Mutating a minibinder against a CTLH domain-containing protein

The target is a CTLH domain-containing protein from Mesangiospermae.

Target sequence: MMDLDPRLYEDASVSDNDVRNIVLSYLMHNCFKETAETFLSSTGLKLPVDYTVDVDKRKAILKFVVEGDAVKAIELTEELAPKLLENDMDLHFELLSLHFIELIRSRKCTEALEFGQKKLTPFGKVAKYVEQLEDFMALLAYEEPEKSPMFHLLTPEYRQNVADSLNRAILAHANLPAYSSLERVIQQSTVVRQYLHQEVDKDSYPPFSLKAFLDK

Starting binder: MSKKIKKLEKKLKIYEKIIELAMDYLKIIPNPDKEEQKIIIDRLEDAIYRTPKEYNKEAIEWIKEEE

The structures and all effects on binding described here are a model's predictions, plausible estimates rather than measurements.

Trial 1. What happens when the starting binder, the first parent sequence, receives L to I at position 12, I to T at 18, I to V at 19 and I to A at 29?

Result: The mutant is predicted to bind worse and is set aside. Binder V19 loses target V185 and F208, while T18 and A29 only graze surfaces that isoleucine covered. Smaller side chains probably leave these hydrophobic patches underfilled.

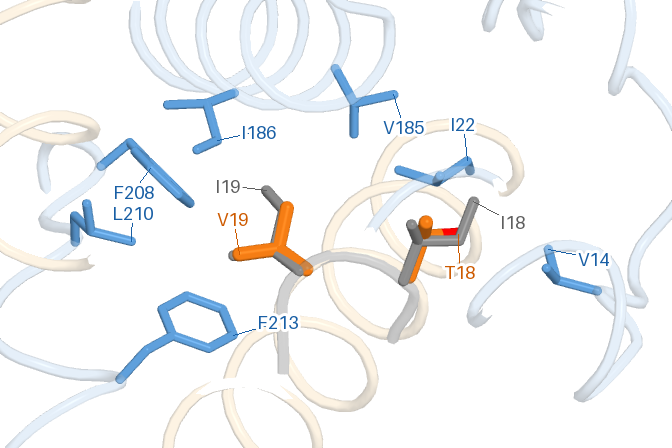
I to V at 19 and I to T at 18 near target V14, V185 and F213, with old side chains gray, new ones orange and target residues blue. Throughout, dashed lines are the polar contacts of just the one model drawn; the text follows the consensus of the predictions, so the two can differ.

Trial 2. How does the binder respond to M to V at position 23, Y to T at 25, I to M at 40 and R to E at 50?

Result: The mutations are predicted to be tolerated, and the parent sequence stays. Position 25 gives up hydrogen bonds to target D16 and R20, and position 50 its salt bridge to target D164, so these links seem dispensable. Binder M40 still lies against target L27, F32 and T35.

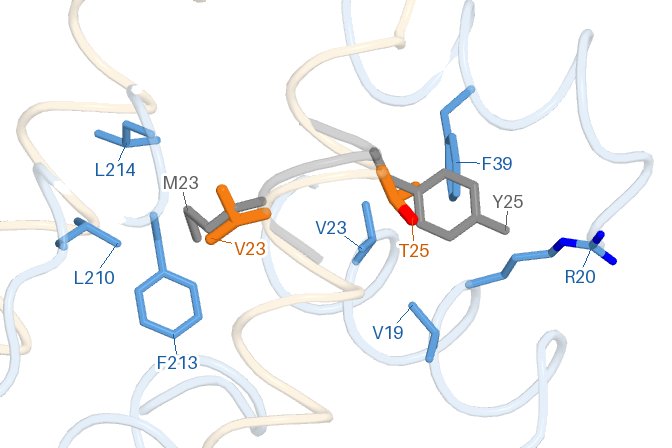
Y to T at 25 and M to V at 23, with target R20, V23, F39 and L214.

Trial 3. What follows from I to V at position 39, R to K at 50 and Y to F at 55?

Result: The design ranks about level and is not adopted. Binder V39 still meets target F32. K50 loses the salt bridge to target D164, and F55, lacking a hydroxyl, loses the hydrogen bond to target Q188, apparently at little cost.

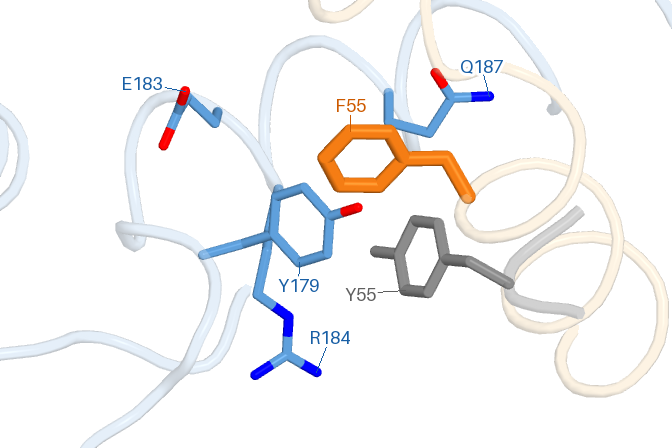
Y to F at 55 beside target R184 and Q187, with the old binder laid onto the new pose.

Trial 4. What is the effect of Y to H at position 15, A to I at 22 and I to Y at 48?

Result: They are expected to reduce affinity sharply and are dropped. Binder H15 loses tyrosine's hydrogen bond to the target P6 backbone and its packing against Y9, Q188 and S189. Binder Y48 leaves the hydrophobic patch of target I186, F208 and L210. Isoleucine at 22 reaches more target residues but may crowd them.

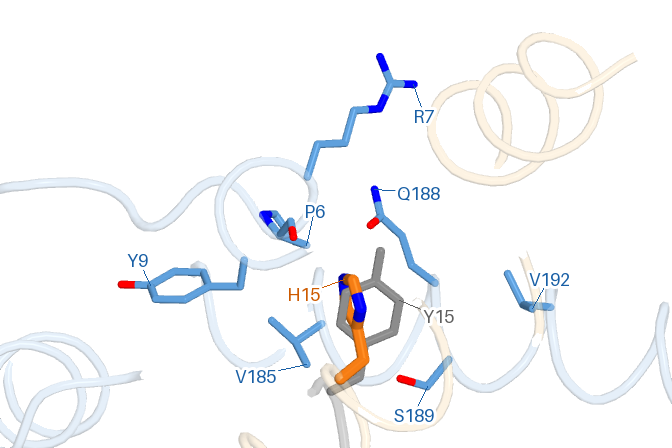
Y to H at 15, with target P6, Y9, V185 and Q188.

Trial 5. Do I to V at position 5, L to F at 12, I to V at 29 and L to I at 44 change the ranking?

Result: The mutant ranks lower, so the parent sequence remains. Binder V5 loses target L196, F12 loses target Y205, and I44 trades target L182 for L210, while V29 keeps its partners. All remain hydrophobic, suggesting that shape matters too.

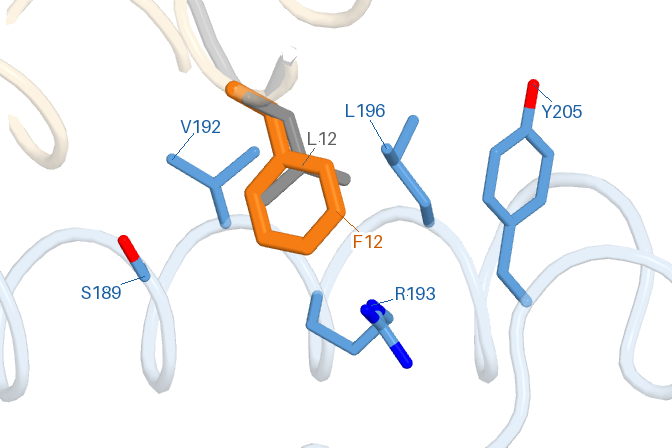
L to F at 12, with target V192, R193 and Y205.

Trial 6. What comes of E to K at position 9, A to I at 47 and T to A at 51?

Result: The set is predicted to be advantageous and becomes the parent sequence. Binder I47 spreads across target Y179, E183, I186 and Q187, plausibly filling space alanine left empty. A51 adds contact with target T190, while K9 loses a hydrogen bond to target Y205 but still rests against it. No mutation can be credited alone.

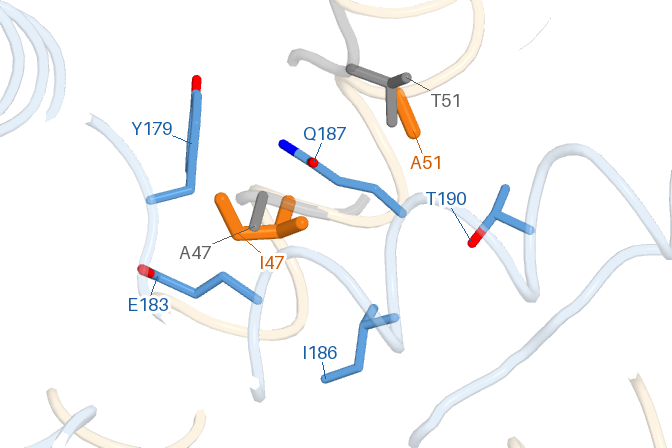
A to I at 47 and T to A at 51, with target Y179, I186, Q187 and T190.

Trial 7. How does this parent sequence fare with E to V at position 20, I to K at 40 and I to A at 47?

Result: Binding is predicted to be worse, and the mutations are discarded. Binder K40 keeps a backbone hydrogen bond to target Y26 but stops packing against Y26, L27, F32 and T35, a largely nonpolar site that probably disfavors charge. A47 gives up most of isoleucine's packing, while V20 still touches target F213.

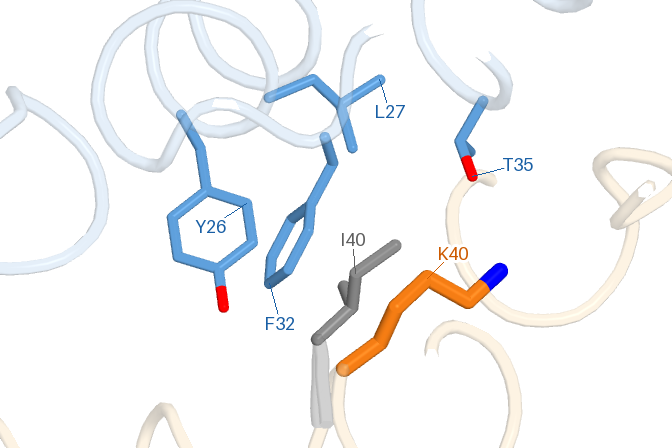
I to K at 40, with target Y26, L27, F32 and T35.

Trial 8. What do A to I at position 22, L to I at 26, I to Y at 29 and A to L at 51 do?

Result: They are predicted to be severely damaging and are not kept. Binder I26 loses target V23, L51 loses target T190, and Y29 loses target T35 despite a new hydrogen bond to the T38 backbone. Isoleucine at 22 again meets target I22, V23 and L182, where room may be scarce.

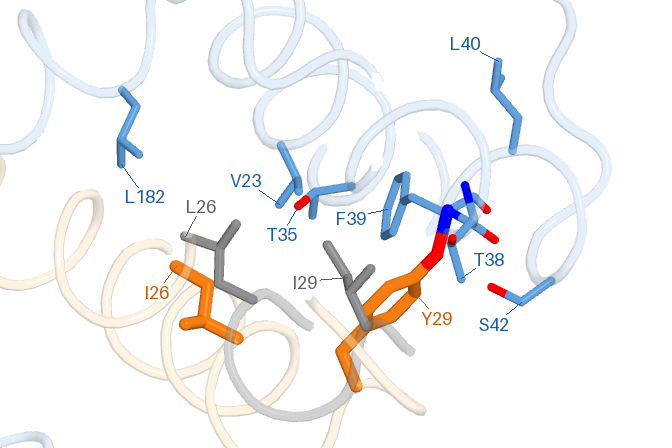
I to Y at 29 and L to I at 26, with target V23, T35, T38 and F39.

Trial 9. Where does the design rank with K to L at position 11, Y to E at 25, P to R at 52 and E to D at 58?

Result: It ranks higher and becomes the parent sequence. Binder E25 replaces tyrosine's hydrogen bonds with a salt bridge to target R20, and L11 leaves target E10 for the nonpolar ring of P6. Either could help. R52 only brushes the target, and D58 loses a salt bridge to target R184.

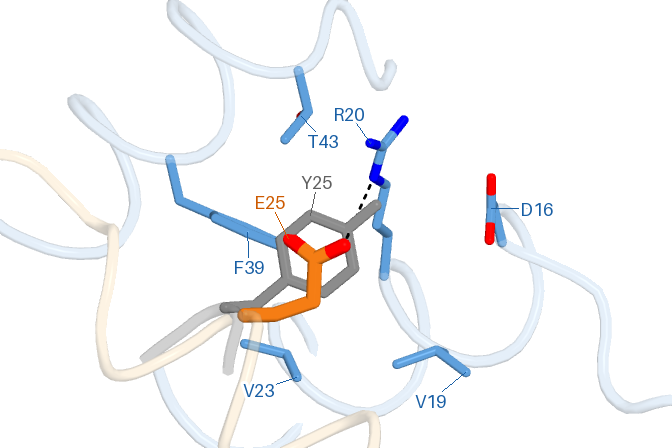
Y to E at 25, with target D16, R20 and F39.

Trial 10. What happens with I to V at position 29, R to D at 52 and I to K at 60?

Result: The mutant is predicted to bind much worse and is dropped. Binder I60 lay on target V191, V192 and Y195, whereas K60 finds no stable partner, probably because charge suits that hydrophobic surface poorly. V29 retains only target F39 this time, and position 52 stays peripheral.

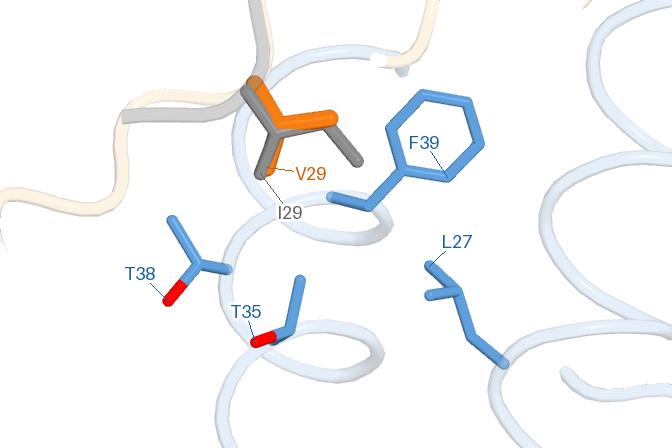
I to V at 29, with target T35, T38 and F39.

Trial 11. How do I to M at position 40, R to M at 43 and I to P at 48 affect the design?

Result: Affinity is expected to stay about the same, and the parent sequence is retained. Binder M43 loses its salt bridge to target D164 and hydrogen bond to N30, but joins M40 against target Y26 and F32, perhaps compensating. Compact P48 still covers target I186 and F208.

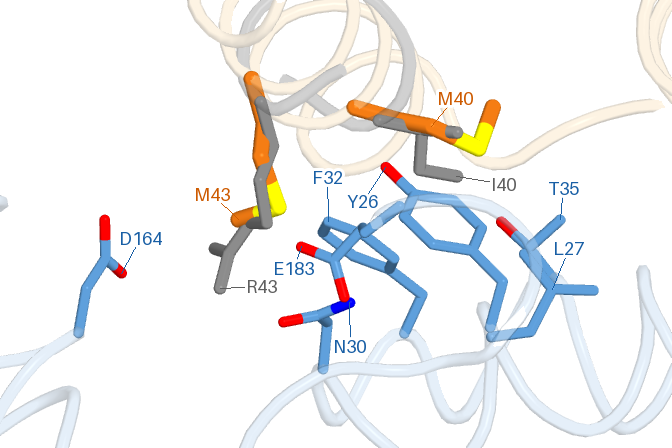
R to M at 43 and I to M at 40, with target Y26, N30, F32 and D164.

Trial 12. What about L to T at position 8, I to L at 40 and I to W at 48?

Result: The design ranks far lower and is set aside. The more polar binder T8 loses target V192. W48 loses target I186, as tyrosine did, suggesting that large rings fit poorly here. L40 keeps all its partners except target T35.

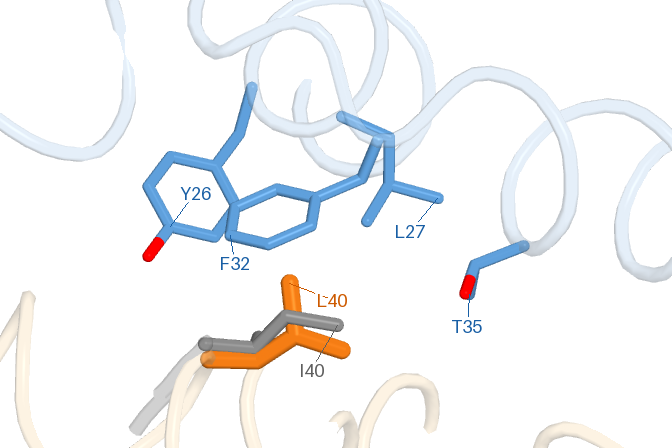
I to L at 40, with target Y26, L27, F32 and T35.

Trial 13. What is the outcome of K to G at position 7, I to F at 47 and Y to D at 55?

Result: The combination is predicted to be damaging and is not adopted. Binder Y55 lies along target V191, Q194, Y195 and Q198 in the parent sequence, and D55 loses that whole surface. F47 keeps isoleucine's partners. Position 7 has no lasting target contact either way, though glycine may destabilize its helix.

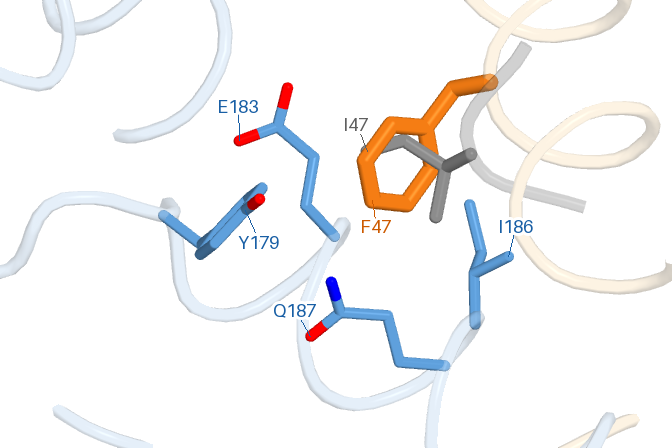
I to F at 47, with target Y179, E183, I186 and Q187.

Trial 14. How does the binder take I to L at position 14, R to M at 43, L to F at 44 and A to E at 51?

Result: Predicted affinity falls, so the parent sequence stands. Binder F44 stops packing against target Y26, I186 and L210, and L14 shifts from target P6, Y9 and E10 toward V14. E51 gains a hydrogen bond to target Q187 but loses T190. M43, tolerated earlier, seems a less likely cause.

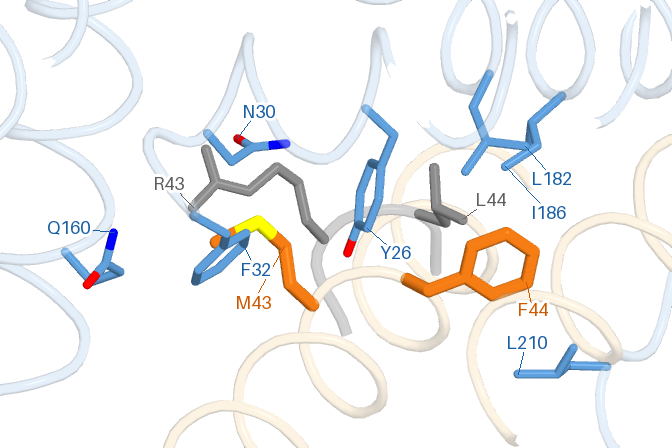
R to M at 43 and L to F at 44, with target Y26, F32, L182 and I186.

Trial 15. What follows from L to M at position 11, A to R at 22 and W to Y at 62?

Result: A large loss of affinity is expected, and the mutations are discarded. Binder R22 puts a long, charged side chain against hydrophobic target I22, V23 and L182, probably a poor fit. M11 lets go of target P6, and Y62 loses tryptophan's hold on target D5, P6 and R7.

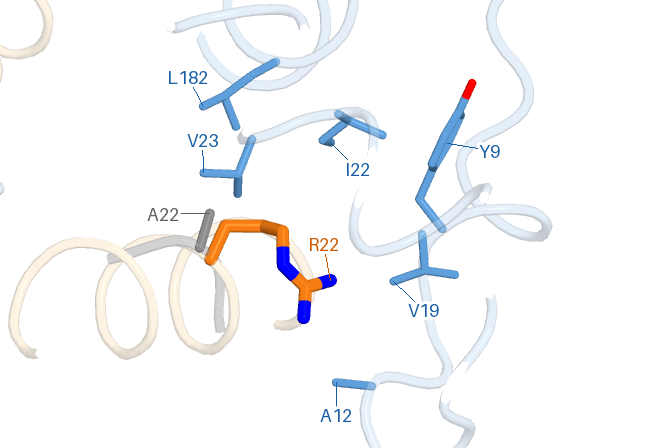
A to R at 22, with target I22, V23 and L182.

Trial 16. What do L to K at position 21, L to F at 44, I to V at 48 and Y to L at 55 bring?

Result: The mutant ranks lower and is not kept. Binder K21 gains a salt bridge to target D16 but loses V14. F44 again stops packing against target Y26, V48 loses target L210, and L55 retains only target V191. Lost packing may outweigh the new charge pair.

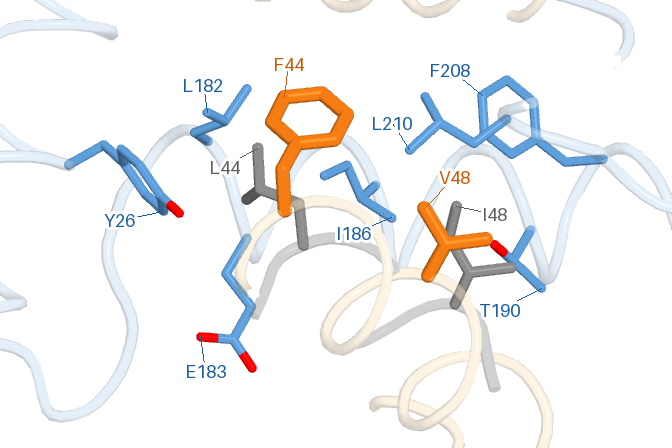
L to F at 44 and I to V at 48, with target Y26, I186, F208 and L210.

The best design overall comes from trial 9, carries the trial 6 mutations too, and is predicted to bind better than the start.

Final binder: MSKKIKKLKKLLKIYEKIIELAMDELKIIPNPDKEEQKIIIDRLEDIIYRARKEYNKDAIEWIKEEE

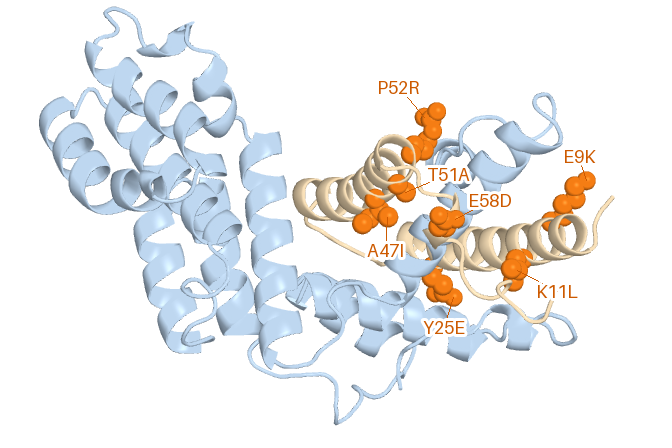
The final complex, with the target pale blue, the binder pale orange and side chains that differ from the start as orange spheres.

The predictions favor closely fitted hydrophobic side chains, although mutations always came in groups, so each preference is an inference. On the first helix, binder L8 and L12 cover target V192, Y15 spans target P6 to S189, and I19 meets target V185, I186, F208 and F213. Position 22 appears to need a small residue against target L182, since every enlargement came in a design ranked far lower. In the connecting loop, binder I29 suits target T35, T38 and F39.

On the second helix, the predictions favor isoleucine or methionine at 40 against target F32, leucine at 44 between target Y26 and I186, isoleucine at 47, a compact nonpolar residue at 48 and alanine at 51. In the tail, they favor an aromatic ring at 55, isoleucine at 60 and tryptophan at 62. Binder E25 pairs well with target R20, whereas the salt bridges to target D164 appear optional. The changes to avoid are charges at 22, 40 or 60, large rings at 44 or 48, and trimming the side chains that cover the target's hydrophobic patches.